A minibinder against bacterial maleamate amidohydrolase

The binder covers a largely helical surface of maleamate amidohydrolase. Along one helix, a run of alanines gives way to charged and aromatic side chains, with loops and short helical segments on either side. The binder is a 65-residue miniprotein. Nothing here has been measured at the bench: the structures and the effects of mutations all come from a predictive model.

Target sequence: MKSSDVYQEKGFNKSFSLSAPFGLLLVDFCGAFVHGDALGGGNIAAAAARSVDLLRYARERCWPVAHAKIIFAMDKSDANVWAEKIPLLLTLTESNPEADFIRELQPAPDEFVVQKNVASAFWEGTLTGWLRYKHHVKTVVIAGCTTSGCVRASAVDAVSYGFRTVVITDCVGDRSIAAHEASLSDLKAKYSETLSISEFMSMTEATT

Starting binder sequence: GKRYLTDEEFDELTAEYLKIRAKKRKAKRRAAGEDDSITEEDLFQQPNFTKEESEDFVEFLRERQ

Predicted structure:
Amino acid sequence: MKSSDVYQEKGFNKSFSLSAPFGLLLVDFCGAFVHGDALGGGNIAAAAARSVDLLRYARERCWPVAHAKIIFAMDKSDANVWAEKIPLLLTLTESNPEADFIRELQPAPDEFVVQKNVASAFWEGTLTGWLRYKHHVKTVVIAGCTTSGCVRASAVDAVSYGFRTVVITDCVGDRSIAAHEASLSDLKAKYSETLSISEFMSMTEATT
Amino acid sequence: GKRYLTDEEFDELTAEYLKIRAKKRKAKRRAAGEDDSITEEDLFQQPNFTKEESEDFVEFLRERQ
């Protein structure tokens, strides 16, 4: 039995309404992950390319948009257990151009930037307040990389903070396609709606 | 106004771009005096989209919307 079949059989995969207002969260689409030899790979570049349309779609609707990136201090004063696990993360500093957002997904001046040294974009920062209290977002739309890593961590935290979430399946990517698929299956079963960009656009257009 | 690619259009254009990329990589290897045989890596997204290729791919998609 496929893993998705087991979830369905056990009463997982239930749906919830995707309610406006929407906000878009782009997770970690920096040069190092999108086209870096050391940290990139898999379907991450394709997901980033597809996310250009998603970002344009959100901007056309004047949705709040947040962008997360991993930044460690130049002097490593904020190195942590995660950096012990993945020492290459310490190369992601403000002085490293590959730690910055790719050219096609640069934040606009009114968009929110999350700098983090952990997986989740929601951990111990101001993103929750900006989405919930400033912009009254009820549903967070999630794109980014990696599907199994920072995307998953951020989606779980968003749910824990009471947001409805939708992960856009062709706008998230991972170095391992198997990890990507397994993570989407888990996200769909337990935490998020999962829709392709076309399915998402069709649904949001139909409700206006 | 601009339109959005369907999932099928995106998949088809992605496959088309990978063929263009393979030809460009072949030409660069030939100009450098290297073995210019087209490889499986040239035809798949993984794992080595360069920065130039990633930016070129986004422009390729935009031009076809």
């Amino acid at each position: 039995m496929k893993s998705s079949d087991v979830y369905q059989e056990k009463g997982f995969n239930k749906s919830f309404s995707l309610s406006a207002p929407f906000g878009l969260l782009l997770v970690d689409f920096c040069g190092a992950f999108v086209h870096g030899d050391a940290l990139g790979g898999g379907n991450i570049a394709a997901a980033a390319a597809r996310s250009v349309d998603l970002l344009r779609y959100a901007r056309e609707r004047c949705w709040p948009v947040a962008h997360a990136k991993i930044i460690f201090a130049m002097d490593k004063s904020d190195a942590n257990v995660w950096a012990e696990k993945i020492p290459l993360l310490l190369t992601l500093t403000e002085s490293n151009p590959e730690a910055d957002f790719i050219r096609e997904l640069q934040p606009a001046p009114d968009e929110f930037v999350v700098q983090k040294n952990v997986a989740s974009a929601f951990w111990e920062g101001t993103l929750t307040g900006w989405l919930r209290y400033k912009h009254h977002v009820k549903t967070v739309v999630i794109a980014g990389c990696t599907t199994s890593g920072c995307v998953r961590a951020s989606a779980v935290d968003a749910v824990s903070y009471g947001f409805r979430t939708v992960v856009i399946t062709d706008c998230v990517g991972d170095r391992s396609i198997a990890a990507h698929e397994a993570s989407l299956s888990d996200l769909k079963a337990k935490y998020s709606e999962t829709l392709s960009i076309s399915e998402f656009m069709s649904m949001t257009e139909a409700t206006t | 106004g601009k339109r959005y690619l369907t999932d099928e259009e995106f998949d088809e254009l992605t496959a088309e771009y990978l063929k263009i990329r393979a030809k460009k990589r072949k030409a660069k290897r030939r100009a450098a005096g290297e073995d210019d045989s087209i490889t499986e890596e040239d035809l798949f997204q993984q794992p080595n989209f360069t920065k130039e290729e990633s930016e070129d791919f986004v422009e390729f998609l935009r031009e076809r919307q």

Each round mutates the binder and compares the result with the parent, the best design up to that point.

Round 1. The mutation is D to Y at position 7, in the binder's first helix. The aspartate forms a salt bridge with target R50 and hydrogen bonds with S196 and S198, while lying near the like-charged D170. Tyrosine is predicted to destabilize the complex severely. The model cannot place the variant with confidence, so its contacts are unknown. A bulky, neutral ring is probably a poor substitute for a compact carboxylate held between an arginine and serines.

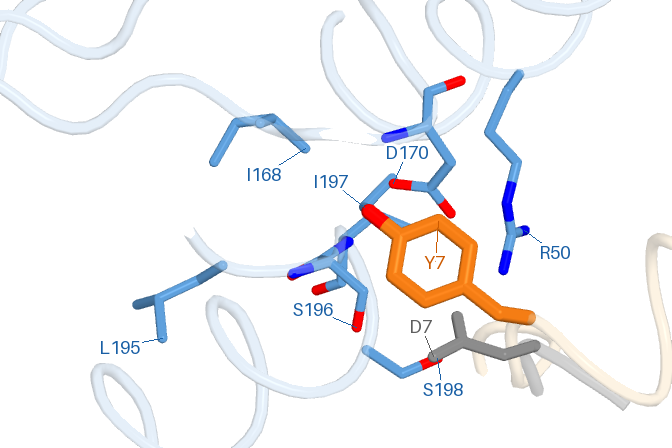
D to Y at position 7, overlaid on the parent's pose near R50, D170, S196 and S198, with the old side chain gray, the new one orange and target residues blue. These views use one predicted model apiece and draw its polar contacts as dashes; the discussion ignores those that don't recur across predictions.

Round 2. D to E at position 7 is paired with Q to N at position 46. The aspartate pairs with target R50, and the loop glutamine rests against target G42. Predicted binding is greatly reduced, and no reliable binding mode emerges. Both mutations keep the functional group and alter only its reach, which suggests that geometry matters, though either could be responsible.

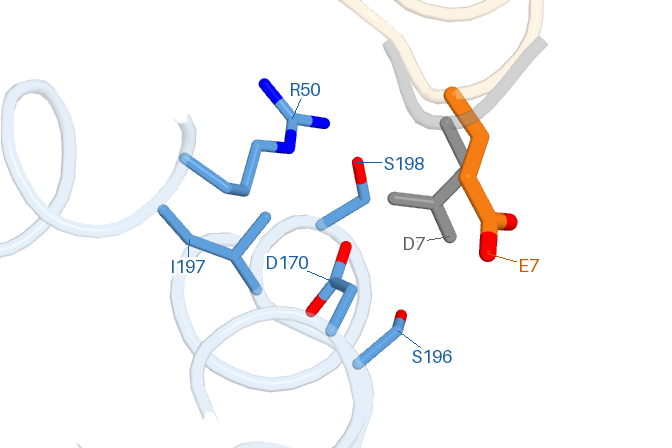
D to E at position 7, with target R50, D170, S196 and S198.

Round 3. Two loop residues change, K to D at position 2 and F to T at position 49. In the parent they lie against target R56 and A45, respectively. The calculation strongly disfavors the pair and yields no dependable structure of the complex. An aspartate near R56 might seem attractive, but its effect cannot be separated from the loss of the phenyl ring.

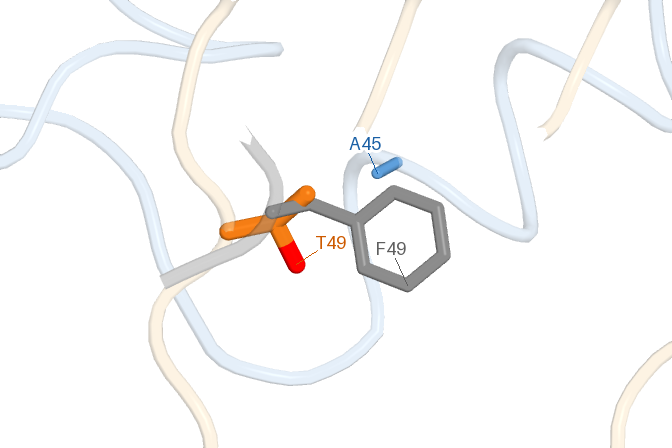
F to T at position 49, beside target A45.

Round 4. Q to L at position 46 accompanies F to T at position 49, replacing the residues that touch target G42 and A45. The predicted effect is strongly negative. The leucine now sits against target A46, while the threonine only grazes H35 and A45. A small polar side chain probably covers this nonpolar spot less well than phenylalanine, although the leucine may share the blame.

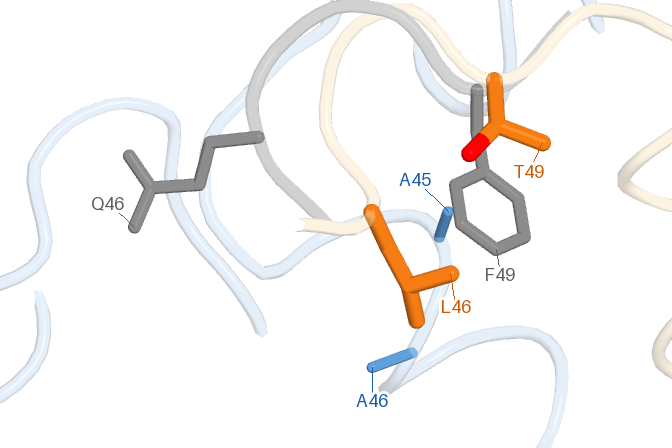
Q to L at position 46 and F to T at position 49, near target A45 and A46, with the parent overlaid on the new pose.

Round 5. The mutation is E to K at position 55, in the binder's third helix. The glutamate lies against target R103 and E104, forming a salt bridge with the former despite the like charge of the latter. Reversing the charge is predicted to be very harmful. The variant's placement is uncertain, but a reasonable inference is that facing R103 with a positive charge costs more than is gained near E104.

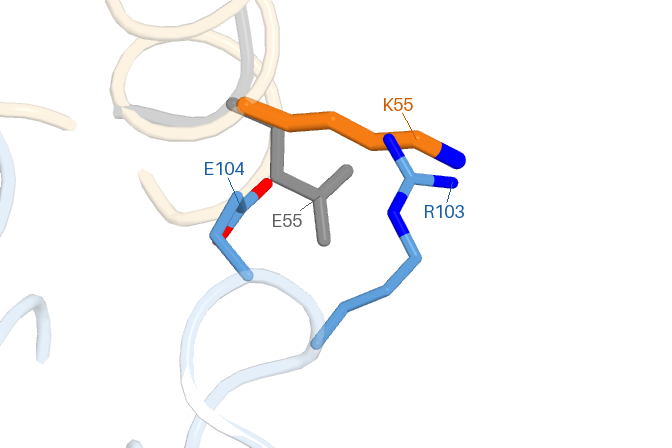
E to K at position 55, overlaid on the parent's pose beside target R103 and E104.

Round 6. This round combines D to N at position 7 with P to R at position 47. The aspartate bridges to target R50, whereas the loop proline only brushes G41 and G42. Together the mutations are predicted to destabilize the complex greatly, and no trustworthy pose is found. Asparagine keeps the size of aspartate but cannot form its salt bridge. Removing proline may also loosen the loop, so the cause is ambiguous.

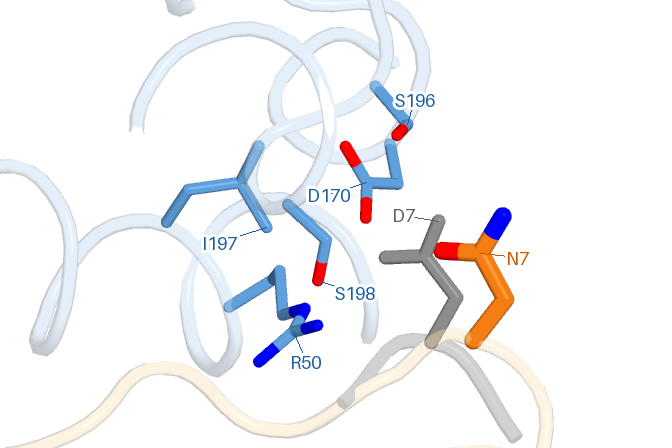
D to N at position 7, overlaid on the parent's pose near target R50, S196 and S198.

Round 7. F to Q at position 10 replaces a ring in the first helix that lies against target R50. Predicted binding is sharply reduced, with the binder's position left unresolved. An aromatic face can support an arginine through nonpolar and cation–π contact, which a flexible amide is unlikely to reproduce.

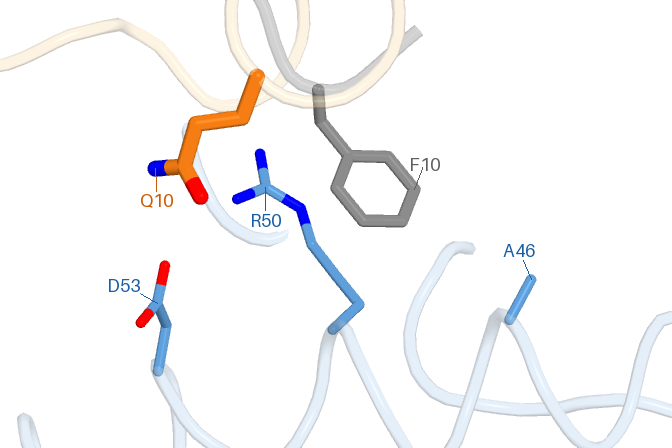
F to Q at position 10, overlaid on the parent's pose near target A46, R50 and D53.

Round 8. The mutation is K to Y at position 51, where the third helix touches target H35. It is predicted to be harmless but offers no clear gain, and the parent is retained. Tyrosine also rests on H35, while binder Q46 loses its contact with target G42 and binder E55 no longer packs against R103. Either a long aliphatic stem or a ring appears adequate beside this histidine.

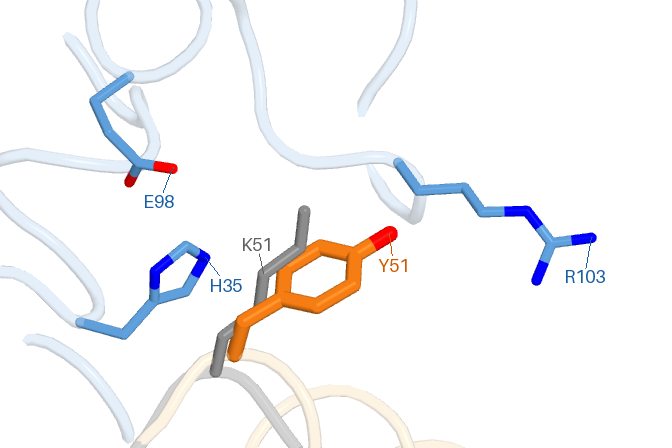
K to Y at position 51, with target H35, E98 and R103.

Round 9. Y to F at position 4 is made together with L to V at position 5. The tyrosine nestles among target D53, R56, Y57 and M201 and hydrogen-bonds to E60 and the backbone of Y57. The leucine's backbone bonds to target R50. The predicted effect is negative and large, and the model settles on no credible arrangement. Phenylalanine lacks the hydroxyl needed for the tyrosine's hydrogen bonds, though the β-branched valine could also disturb the neighboring backbone.

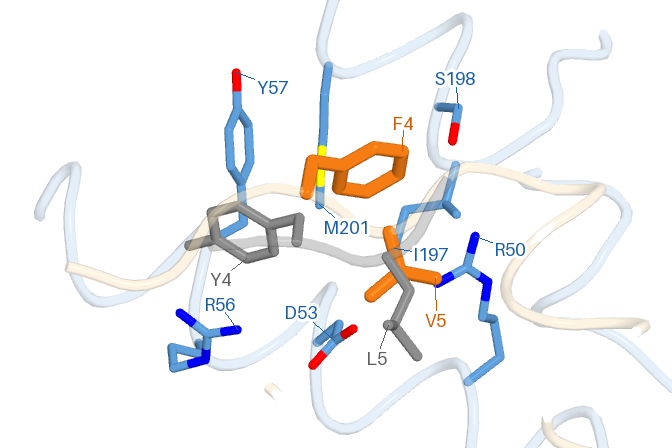
Y to F at position 4 and L to V at position 5, overlaid on the parent's pose near target R50, D53, R56, Y57 and M201.

Round 10. D to R at position 7 reverses the charge that pairs with target R50 and sits close to D170. The calculation disfavors it heavily and gives no firm pose. Any attraction to D170 is presumably outweighed by repulsion from R50 and loss of the fit against the serines. All the results so far at this position are consistent with a need for a side chain that is both short and acidic.

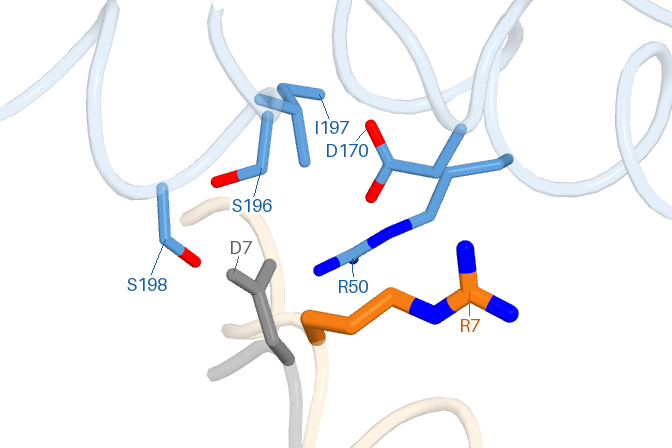
D to R at position 7, overlaid on the parent's pose near target R50, D170, S196 and S198.

Round 11. The mutations are K to G at position 2 and D to G at position 35. The lysine lies against target R56, while the aspartate, in a binder loop, has no persistent contact with the target. The pair is predicted to be helpful, and this variant becomes the parent. Binder G2 makes a backbone hydrogen bond to R56, G35 still has no steady partner, and binder E55 loses its salt bridge with target R103. Removing a positive charge beside R56 may help, as may greater loop freedom, but neither mutation is tested alone.

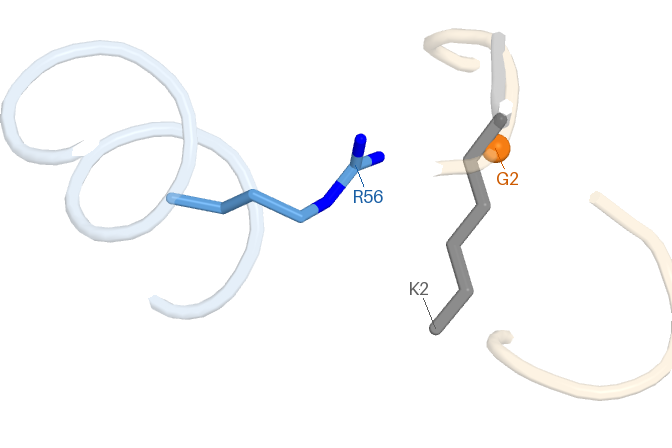
K to G at position 2, beside target R56.

Round 12. In the new parent, Y to R at position 4 replaces the ring that sits among target D53, R56, Y57 and M201 and bonds to E60. Predicted binding is much reduced, and the docking becomes unreliable. Although acidic partners are nearby, arginine probably cannot match the ring's packing and hydroxyl geometry, and it brings a positive charge toward R56.

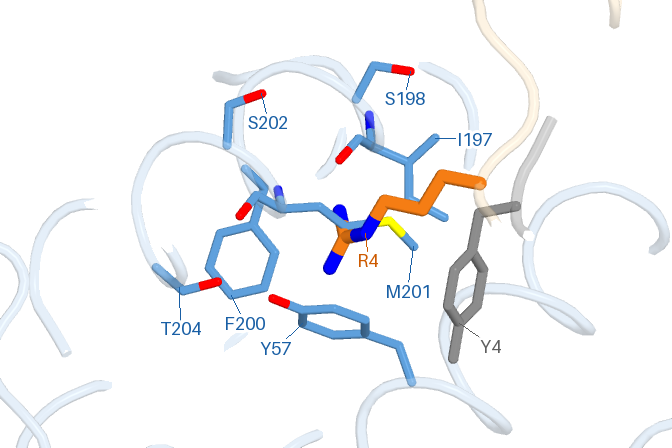
Y to R at position 4, overlaid on the parent's pose near target Y57, S198, F200 and M201.

Round 13. Y to W at position 4 is combined with L to N at position 5, altering the residue set against target Y57 and M201 and its neighbor, whose backbone bonds to R50. The combination is predicted to be severely harmful, and no convincing complex results. Tryptophan is aromatic but broader than tyrosine, with its hydrogen-bond donor in a different place. That mismatch is plausible as a cause, but the asparagine may contribute.

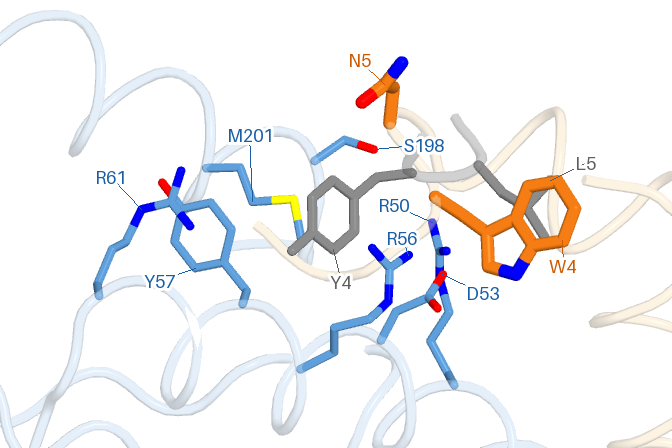
Y to W at position 4 and L to N at position 5, overlaid on the parent's pose near target R50, R56, Y57 and M201.

Round 14. D to E at position 7 and F to L at position 10 change the binder's salt bridge to target R50 and the ring that rests on that arginine. The calculation goes strongly against the variant, whose contacts cannot be assigned with confidence. Preserving a negative charge and a hydrophobic side chain is apparently not enough. The extra methylene, the missing ring or both may be at fault.

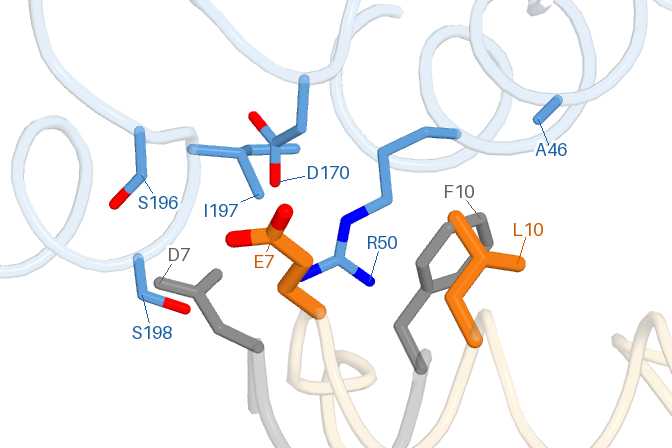
D to E at position 7 and F to L at position 10, with target A46, R50, S196 and S198.

Round 15. The mutation is Q to R at position 65, the binder's last residue, which hydrogen-bonds to target D53. The predicted effect is plainly negative. Arginine forms a salt bridge with D53 but also approaches the like-charged R56. Elsewhere, binder N48 gains a hydrogen bond to the backbone of target G41, and binder E55 recovers its salt bridge with R103. Repulsion from R56 may offset these gains, a reminder to judge a new ion pair together with its neighbors.

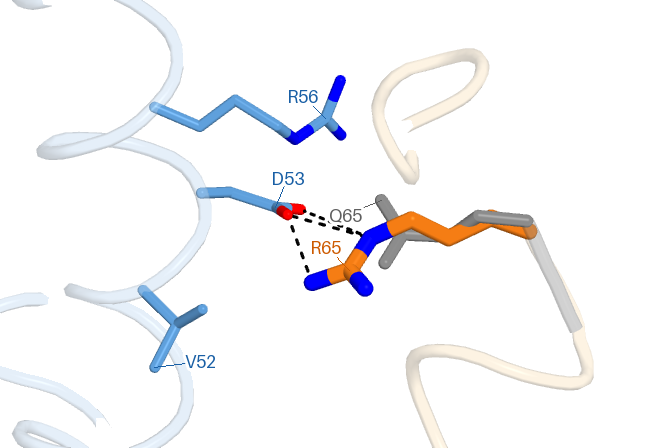
Q to R at position 65, with target V52, D53 and R56.

Round 16. Y to V at position 4 is joined by V to N at position 58. The tyrosine packs around target Y57 and bonds to E60, and the valine, in the third helix, touches target A49, V52 and E104. These mutations are predicted to destabilize the complex substantially, leaving its structure in doubt. One removes a ring and its hydroxyl, and the other sets an amide against a partly nonpolar surface, so either could account for the result.

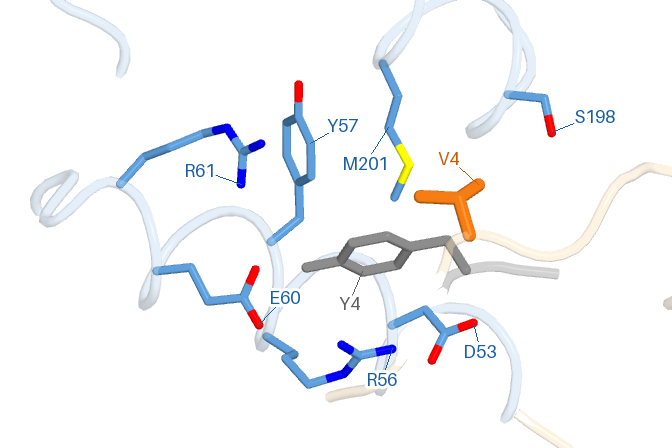
Y to V at position 4, overlaid on the parent's pose near target R56, Y57, E60 and M201.

Round 17. Y to N at position 4 comes with F to Y at position 10, exchanging the rings that meet target Y57 and R50, respectively. Again predicted binding is greatly reduced, and no pose can be relied on. Asparagine can form hydrogen bonds but probably lacks the reach and flat surface of tyrosine. Whether position 10 tolerates an added hydroxyl remains open.

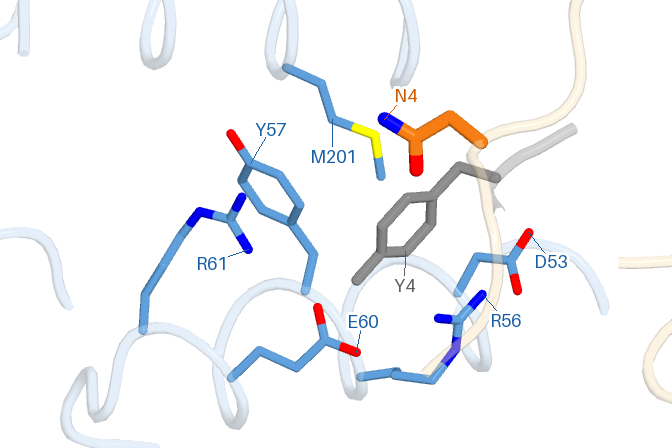
Y to N at position 4, overlaid on the parent's pose near target D53, R56, Y57 and E60.

Round 18. The mutation is S to F at position 54, in the third helix, where serine makes only glancing contact with target V34 and H35. Phenylalanine is predicted to stabilize the complex, and the mutation is kept. The ring packs against target V34, H35, A45, A48, A49, I102 and E104, and binder E55 regains its salt bridge with R103. The likely explanation is that a large nonpolar side chain fills a mostly hydrophobic hollow that serine leaves vacant.

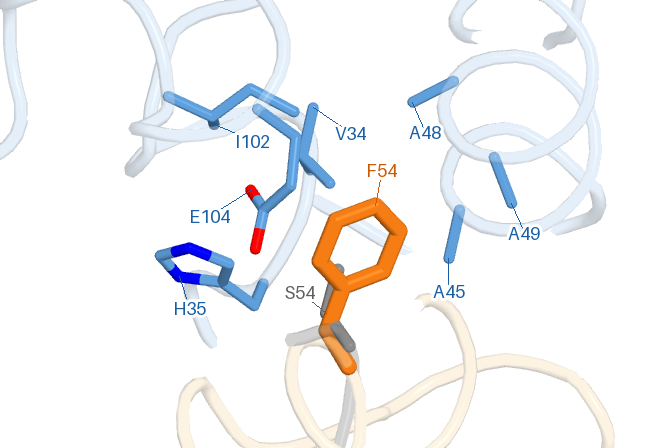
S to F at position 54, among target V34, H35, A45, A48, A49, I102 and E104.

The best design overall is that of round 18, carrying K to G at position 2, D to G at position 35 and S to F at position 54. Its interface is modelled with confidence, and its predicted binding is greatly improved over the start.

Final binder sequence: GGRYLTDEEFDELTAEYLKIRAKKRKAKRRAAGEGDSITEEDLFQQPNFTKEEFEDFVEFLRERQ

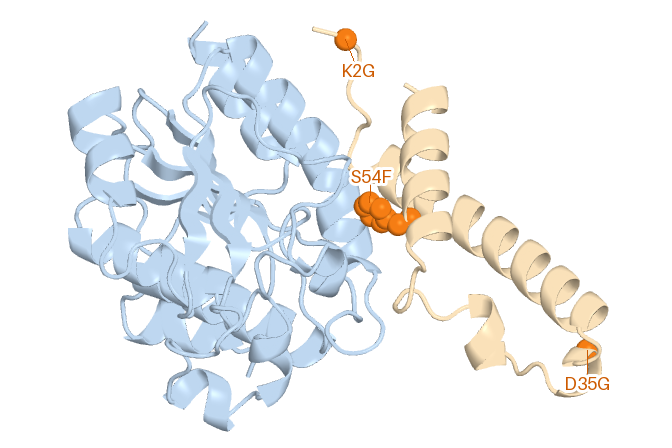
The final complex, with the target pale blue, the binder pale orange and the side chains that differ from the start as orange spheres.

The predictions favor a binder that holds two regions of this surface. In the first, binder Y4 supplies a ring against target Y57 and M201 and a hydroxyl for E60. Binder D7 offers a short acid to R50, S196 and S198, and F10 lays a nonpolar ring against R50. The backbone of binder residues 3, 5 and 6 adds hydrogen bonds to the target's R56 and R50.

In the second region, the calculation favors a large hydrophobic side chain at position 54, in the hollow lined by target V34, the alanines and I102. Binder F49, F57 and V58 extend the nonpolar cover, although their individual contributions are untested. Glutamate suits position 55, opposite target R103, and position 51 accepts lysine or tyrosine.

The predictions argue against positive charge at positions 4, 7, 55 and 65, each close to a target arginine, and against tyrosine at position 7 or glutamine at position 10. They give no support even to conservative replacements of Y4, D7 or F10, though these appear only in paired mutations. What they favor is keeping those closely fitted contacts and adding nonpolar bulk where the target leaves room.